The target is a GIY-YIG domain-containing protein from Chloroflexota, possibly a single domain of it.

Target sequence: MKGVYALLIDLPEPREISVGRLGLVVFPRGVYAYIGSALKGIEARVDRHLRKNKKLHWHIDYLLQQAPVQRVVLCETEERLECVLAQYLSQEFPSIPGFGSSDCRCDSHLFFDPGSTRLEEGIIDALKIIVPGCRDSGLPCFVRRGVTEATWAGRS

Starting binder sequence: MFSYRRLRRALRARAKSLSAERIKRAFARYFKRRGKSKNPRLAFFRRAFKRIDDPKRLRSLIMMQYHHLRAEGNEEDGPLFQELVLELIRSPQ

All structures and binding outcomes here come from computational prediction, and none has been measured in an experiment.

Problem: What does the substitution H67A, in helix 4 of the binder, do to binding?

Solution: Predicted affinity is higher, and this mutant becomes the baseline. His67 lies against the target's Pro94, Asp113 and Pro114 and hydrogen-bonds to Asp113 and Arg118, whereas alanine keeps only the Pro114 contact. Losing contacts does not explain a gain. Perhaps the rigid, polar ring fits this site awkwardly enough to outweigh its hydrogen bonds.

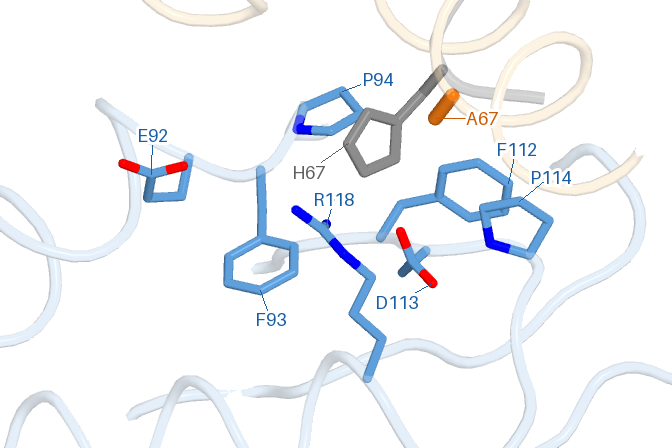
H67A near the target's Pro94, Asp113, Pro114 and Arg118, with the old side chain gray, the new one orange and target residues blue. The close-ups each come from a single predicted structure, whose polar contacts are dashed; some don't hold up in repeat predictions, and the text doesn't count them.

Problem: How does the baseline fare with R8E in helix 1 and F44Y in helix 3?

Solution: The pair is predicted to be damaging and is discarded. Arg8 hydrogen-bonds to the backbone of target Ser90 and rests against Ser90 and Gln91. Glutamate, which cannot donate that bond, only grazes Ser90. Tyr44 retains phenylalanine's contacts with target Pro14, Val26 and Pro28 but loses Phe27, possibly because its hydroxyl suits this nonpolar patch poorly. A new hydrogen bond from binder Arg5 to target Gln91 does not rescue the mutant, and either substitution could be responsible.

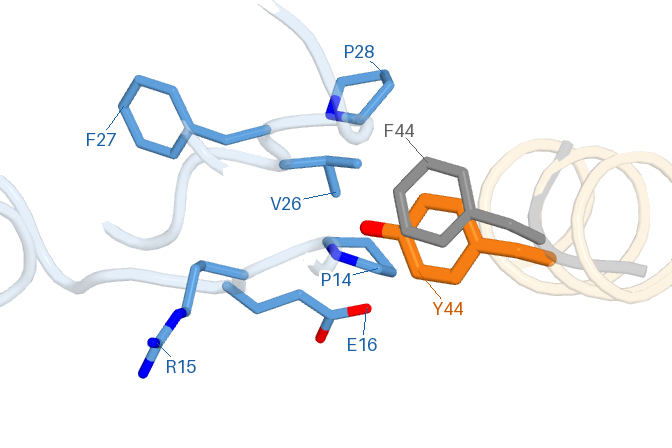
F44Y beside the target's Pro14, Val26, Phe27 and Pro28.

Problem: What follows from combining R41D in helix 3 with K56R in helix 4?

Solution: Predicted binding is improved, and both substitutions join H67A in the baseline. Arg41 has no stable partner, and in the starting design it lies near the target's Arg29, another positive charge. Aspartate forms a salt bridge with that residue. Arg56 keeps lysine's contact with target Pro97 and also reaches Asp107, making a salt bridge and a hydrogen bond to its backbone. Better charge matching is the likely reason, though the credit cannot be divided between the two.

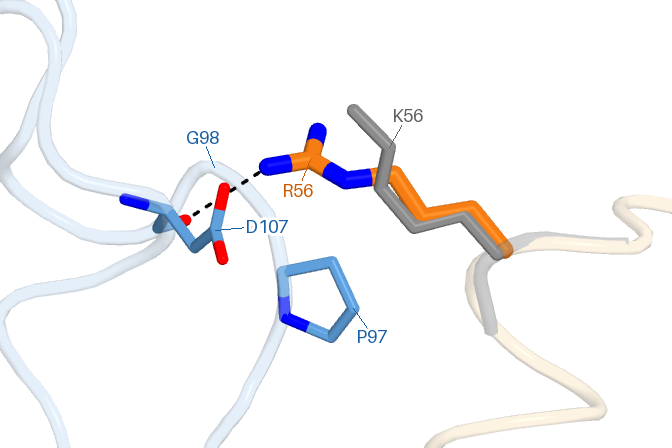
K56R with the target's Pro97, Gly98 and Asp107.

Problem: What happens when Y4F in helix 1 accompanies F45Y in helix 3?

Solution: Predicted binding is essentially unchanged, so the baseline stands. Phe4 covers the target's Gln91 through Pro94 as tyrosine does, but has no hydroxyl to bond with the Phe93 backbone. Either ring at binder position 45 meets target Pro28. Elsewhere, binder His68 gains a hydrogen bond to target Arg29, while Asp41 and Phe44 lose some packing. The retained ring contacts may be what keeps the result level.

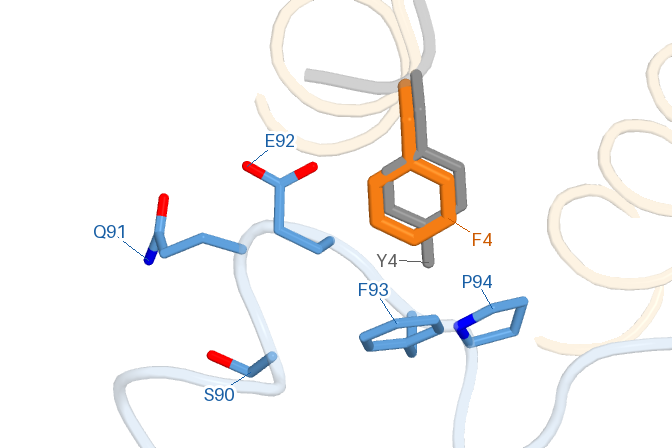
Y4F against the target's Gln91, Glu92, Phe93 and Pro94.

Problem: Suppose Y4F is paired instead with H68T, in helix 4. What is the effect?

Solution: The combination is predicted to be tolerated, with no gain, and is not kept. Phe4 again gives up its hydrogen bond while preserving its packing. His68 bonds to the backbone of target Arg29 and nestles against Arg29, Phe112 and Pro114, but the shorter threonine merely brushes the last two. These histidine contacts appear dispensable.

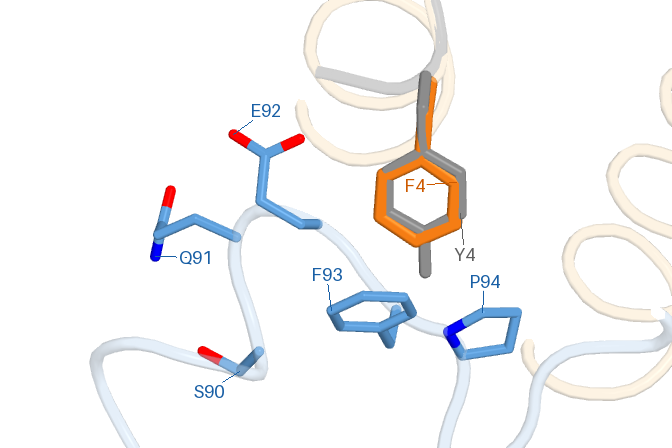
Y4F alongside the target's Ser90 through Pro94.

Problem: How do F45Y and R51K, both in helix 3, affect the baseline?

Solution: Predicted affinity stays about level, and neither is adopted. Tyr45 maintains the contact with target Pro28. Lys51 inherits arginine's salt bridge to target Glu16 and also leans against that residue. Each replacement preserves the relevant chemistry, a ring or a positive charge, which probably accounts for the result.

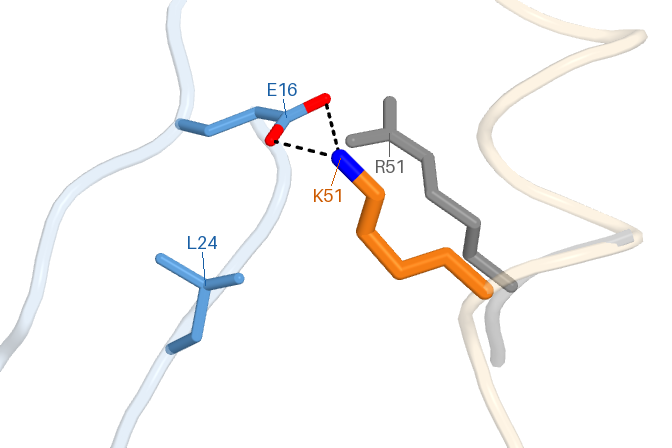
R51K near the target's Glu16 and Leu24.

Problem: What comes of A48Q, in helix 3?

Solution: This substitution is predicted to be neutral and is set aside. Ala48 scarcely reaches target Val26, whereas the longer glutamine contacts both Val26 and Glu16 and hydrogen-bonds to the latter. Meanwhile, binder Ile52 loses its contact with Val26, so the gain may be offset. An exposed hydrogen bond also tends to add little, since water can serve the same groups.

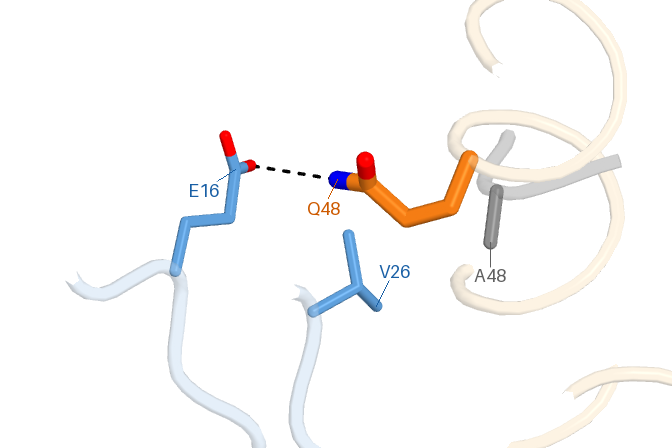
A48Q with the target's Glu16 and Val26.

Problem: What does Y4F do on its own?

Solution: It is predicted to be tolerated, and the baseline keeps Tyr4. The ring still lies along the target's Gln91 through Pro94, and only the hydrogen bond to the Phe93 backbone disappears. With the substitution isolated, it is reasonable to infer that the hydroxyl contributes little.

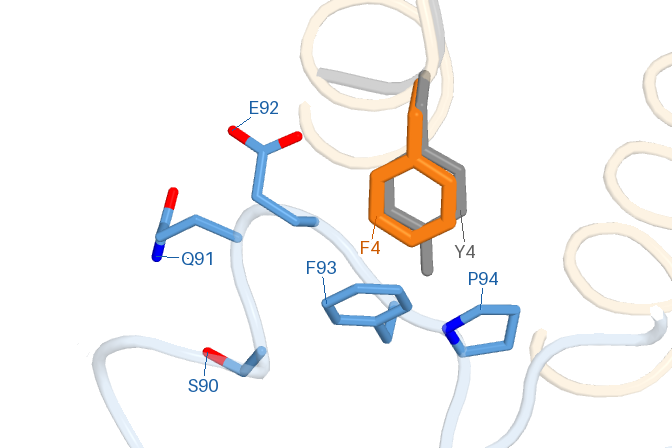
Y4F next to the target's Gln91, Glu92, Phe93 and Pro94.

Problem: And what about R51K alone?

Solution: Predicted binding is again about the same, and Arg51 stays. Lysine preserves the salt bridge and packs against target Glu16, while binder Phe44 and Ala48 pick up contacts with target Glu16 and Val26, respectively. Either positive side chain seems an adequate partner for the glutamate.

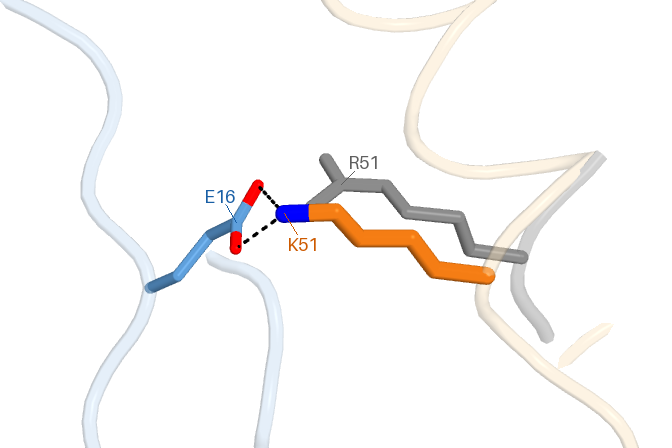
R51K and the target's Glu16.

Problem: Does R46Q, in helix 3, alter binding?

Solution: Predicted affinity is effectively unchanged, so the substitution is not carried forward. Neither arginine nor glutamine makes a lasting contact with the target from this position, which probably explains why removing the charge matters so little.

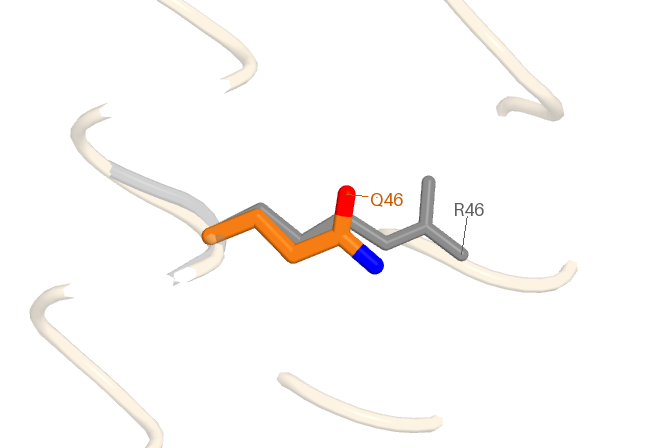
R46Q, with no target residue close enough to be drawn.

Problem: How does the binder respond to H68Y?

Solution: Tyrosine is predicted to be tolerated but earns no place in the baseline. It retains histidine's hydrogen bond to the backbone of target Arg29 and its contacts with Phe112 and Pro114, though it no longer packs against Arg29. Binder Ala67 gains a contact with target Pro94, and binder Arg70 bonds to the backbone of target Glu92. The site seems to have room for a larger ring without rewarding it.

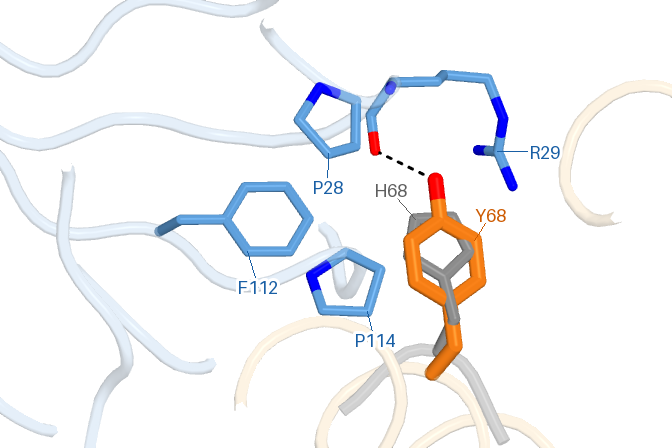
H68Y among the target's Pro28, Arg29, Phe112 and Pro114.

Problem: What if the substitution there is H68M?

Solution: Predicted binding holds steady, and His68 remains. Methionine touches only target Pro114, giving up the hydrogen bond and the contacts with Arg29 and Phe112. Together with the threonine and tyrosine mutants, this suggests that binder position 68 requires neither a ring nor a hydrogen bond.

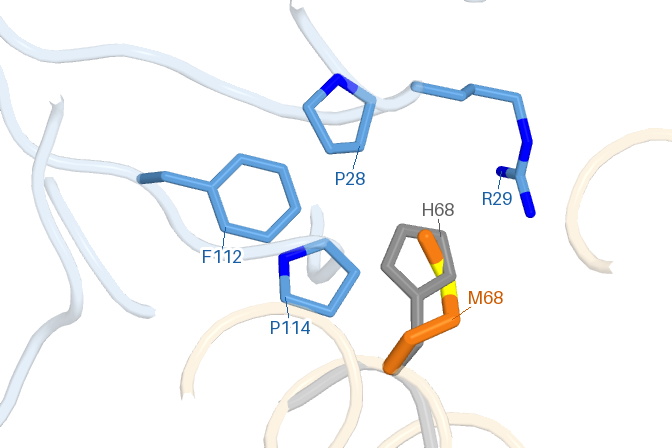
H68M near the target's Arg29, Phe112 and Pro114.

Problem: What is the result of making F44L and R56N together?

Solution: Predicted binding is reduced, and the baseline retains Phe44 and Arg56. Leu44 still meets target Pro14 and Val26 and adds Glu16, but loses Phe27 and Pro28. Binder Phe45 and Ile52 also lose their hold on this patch, although Ala48 gains a contact with Val26. The short, neutral Asn56 stays against target Pro97 but forfeits both the salt bridge and the hydrogen bond to Asp107. Poorer nonpolar coverage, the missing charge pair or both could explain the decline.

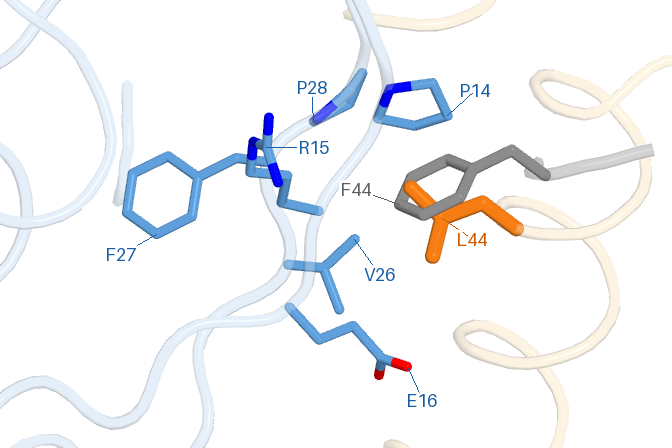
F44L beside the target's Pro14, Glu16, Val26, Phe27 and Pro28.

Problem: Where does A67Q leave the design?

Solution: Predicted affinity is about that of the baseline, which keeps Ala67. Glutamine adds target Pro94 to alanine's Pro114 contact, and packing elsewhere shows both gains and losses. Since this larger side chain fits, small size alone is unlikely to explain alanine's advantage over histidine. Glutamine's flexibility may let it settle where a ring sits less easily.

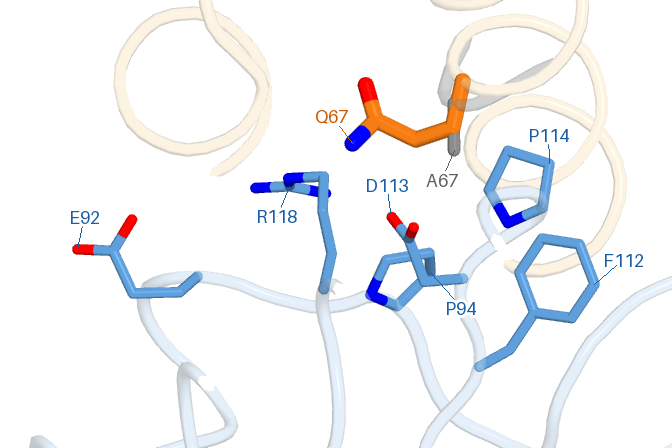
A67Q near the target's Pro94, Asp113 and Pro114.

Problem: What is the consequence of R70Q, in helix 4?

Solution: The mutant is predicted to bind about as well as the baseline and is not retained. Arg70 forms a salt bridge with target Asp113 but also lies near the target's positive Arg118. Glutamine engages neither, so removing an attraction and a repulsion together may roughly cancel out.

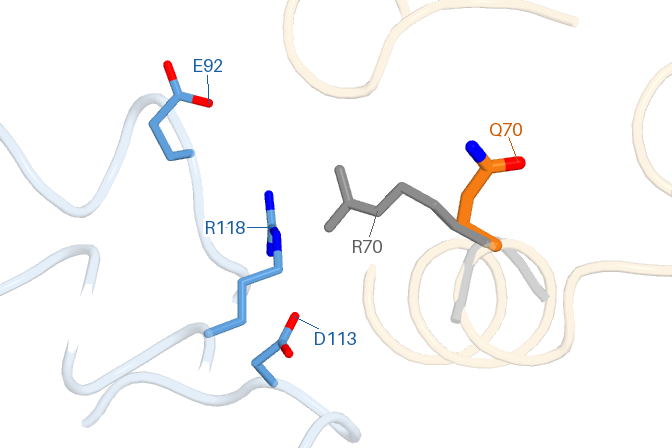
R70Q with the target's Glu92, Asp113 and Arg118.

Problem: How does R57K, in helix 4, compare with the baseline?

Solution: It is predicted to be tolerated without benefit, so Arg57 stays. Both side chains hydrogen-bond to the backbone of target Leu22 and Leu24. A long side chain ending in a positive hydrogen-bond donor appears to serve in either form.

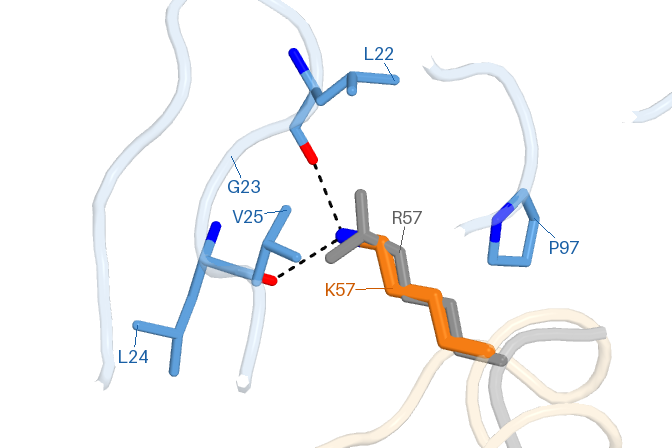
R57K alongside the target's Leu22, Gly23 and Leu24.

Problem: What does Y4V do to binding?

Solution: Predicted binding is roughly unchanged, and the substitution is left out. Valine touches only target Glu92, losing tyrosine's contacts with Gln91, Phe93 and Pro94 along with its hydrogen bond. Binder Arg5 also stops packing against Glu92. That so much can go suggests that even the ring at position 4 matters less than its broad footprint implies.

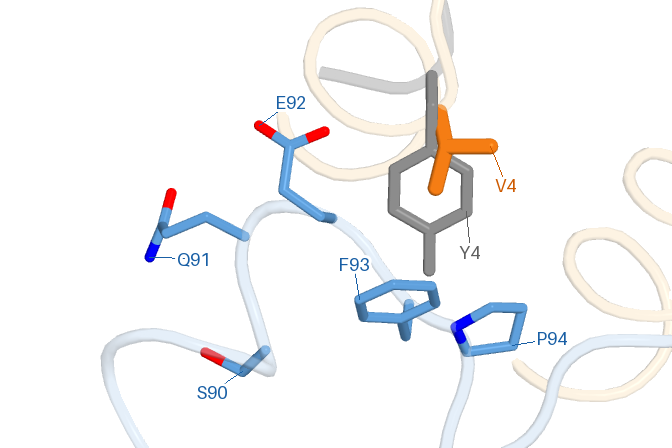
Y4V near the target's Gln91, Glu92, Phe93 and Pro94.

The best design overall carries H67A, R41D and K56R. Its predicted binding is far better than that of the starting design, and its interface is modelled with confidence.

Final binder sequence: MFSYRRLRRALRARAKSLSAERIKRAFARYFKRRGKSKNPDLAFFRRAFKRIDDPRRLRSLIMMQYAHLRAEGNEEDGPLFQELVLELIRSPQ

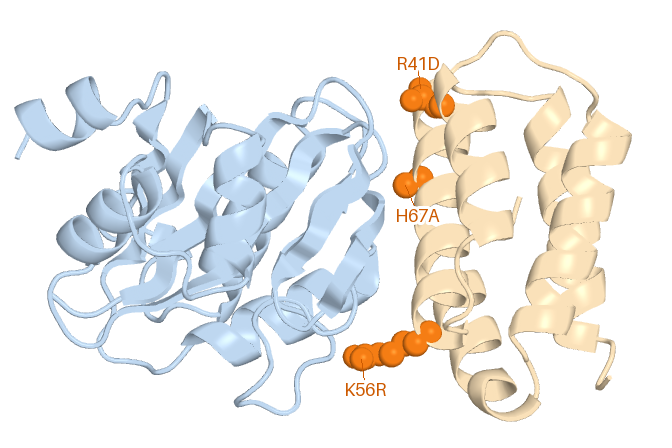
The final complex, with the target pale blue, the binder pale orange and the side chains from H67A, R41D and K56R as orange spheres.

The predictions favor a binder that covers the target's nonpolar patches and matches the charges around them. Binder Phe44 spans target Pro14, Val26, Phe27 and Pro28, supported by Phe45 and Ile52. Binder Met64 sits against target Pro28, Pro94, Ile96 and Phe112, and Ser60 bonds to the backbone of target Ser95, though neither binder residue is tested by substitution.

Around these patches, the favored arrangement has aspartate at binder position 41 facing target Arg29, arginine at 56 reaching target Asp107, and arginine at 8 bonding to target Ser90. Positions 51 and 57 accept arginine or lysine, opposite target Glu16 and the Leu22 and Leu24 backbone, respectively. The untested binder Arg5 and Arg12 pair with target Glu92 and Asp107. Position 67 does better with alanine or glutamine than with histidine, while positions 4, 45, 46, 48, 68 and 70 tolerate the replacements tried.

The predictions argue against histidine at 67 and against the pairs R8E with F44Y and F44L with R56N, although no member of either pair is tested alone. Arginine at 41, close to target Arg29, is probably best avoided too. Extra contacts alone are a poor guide to predicted affinity on this surface.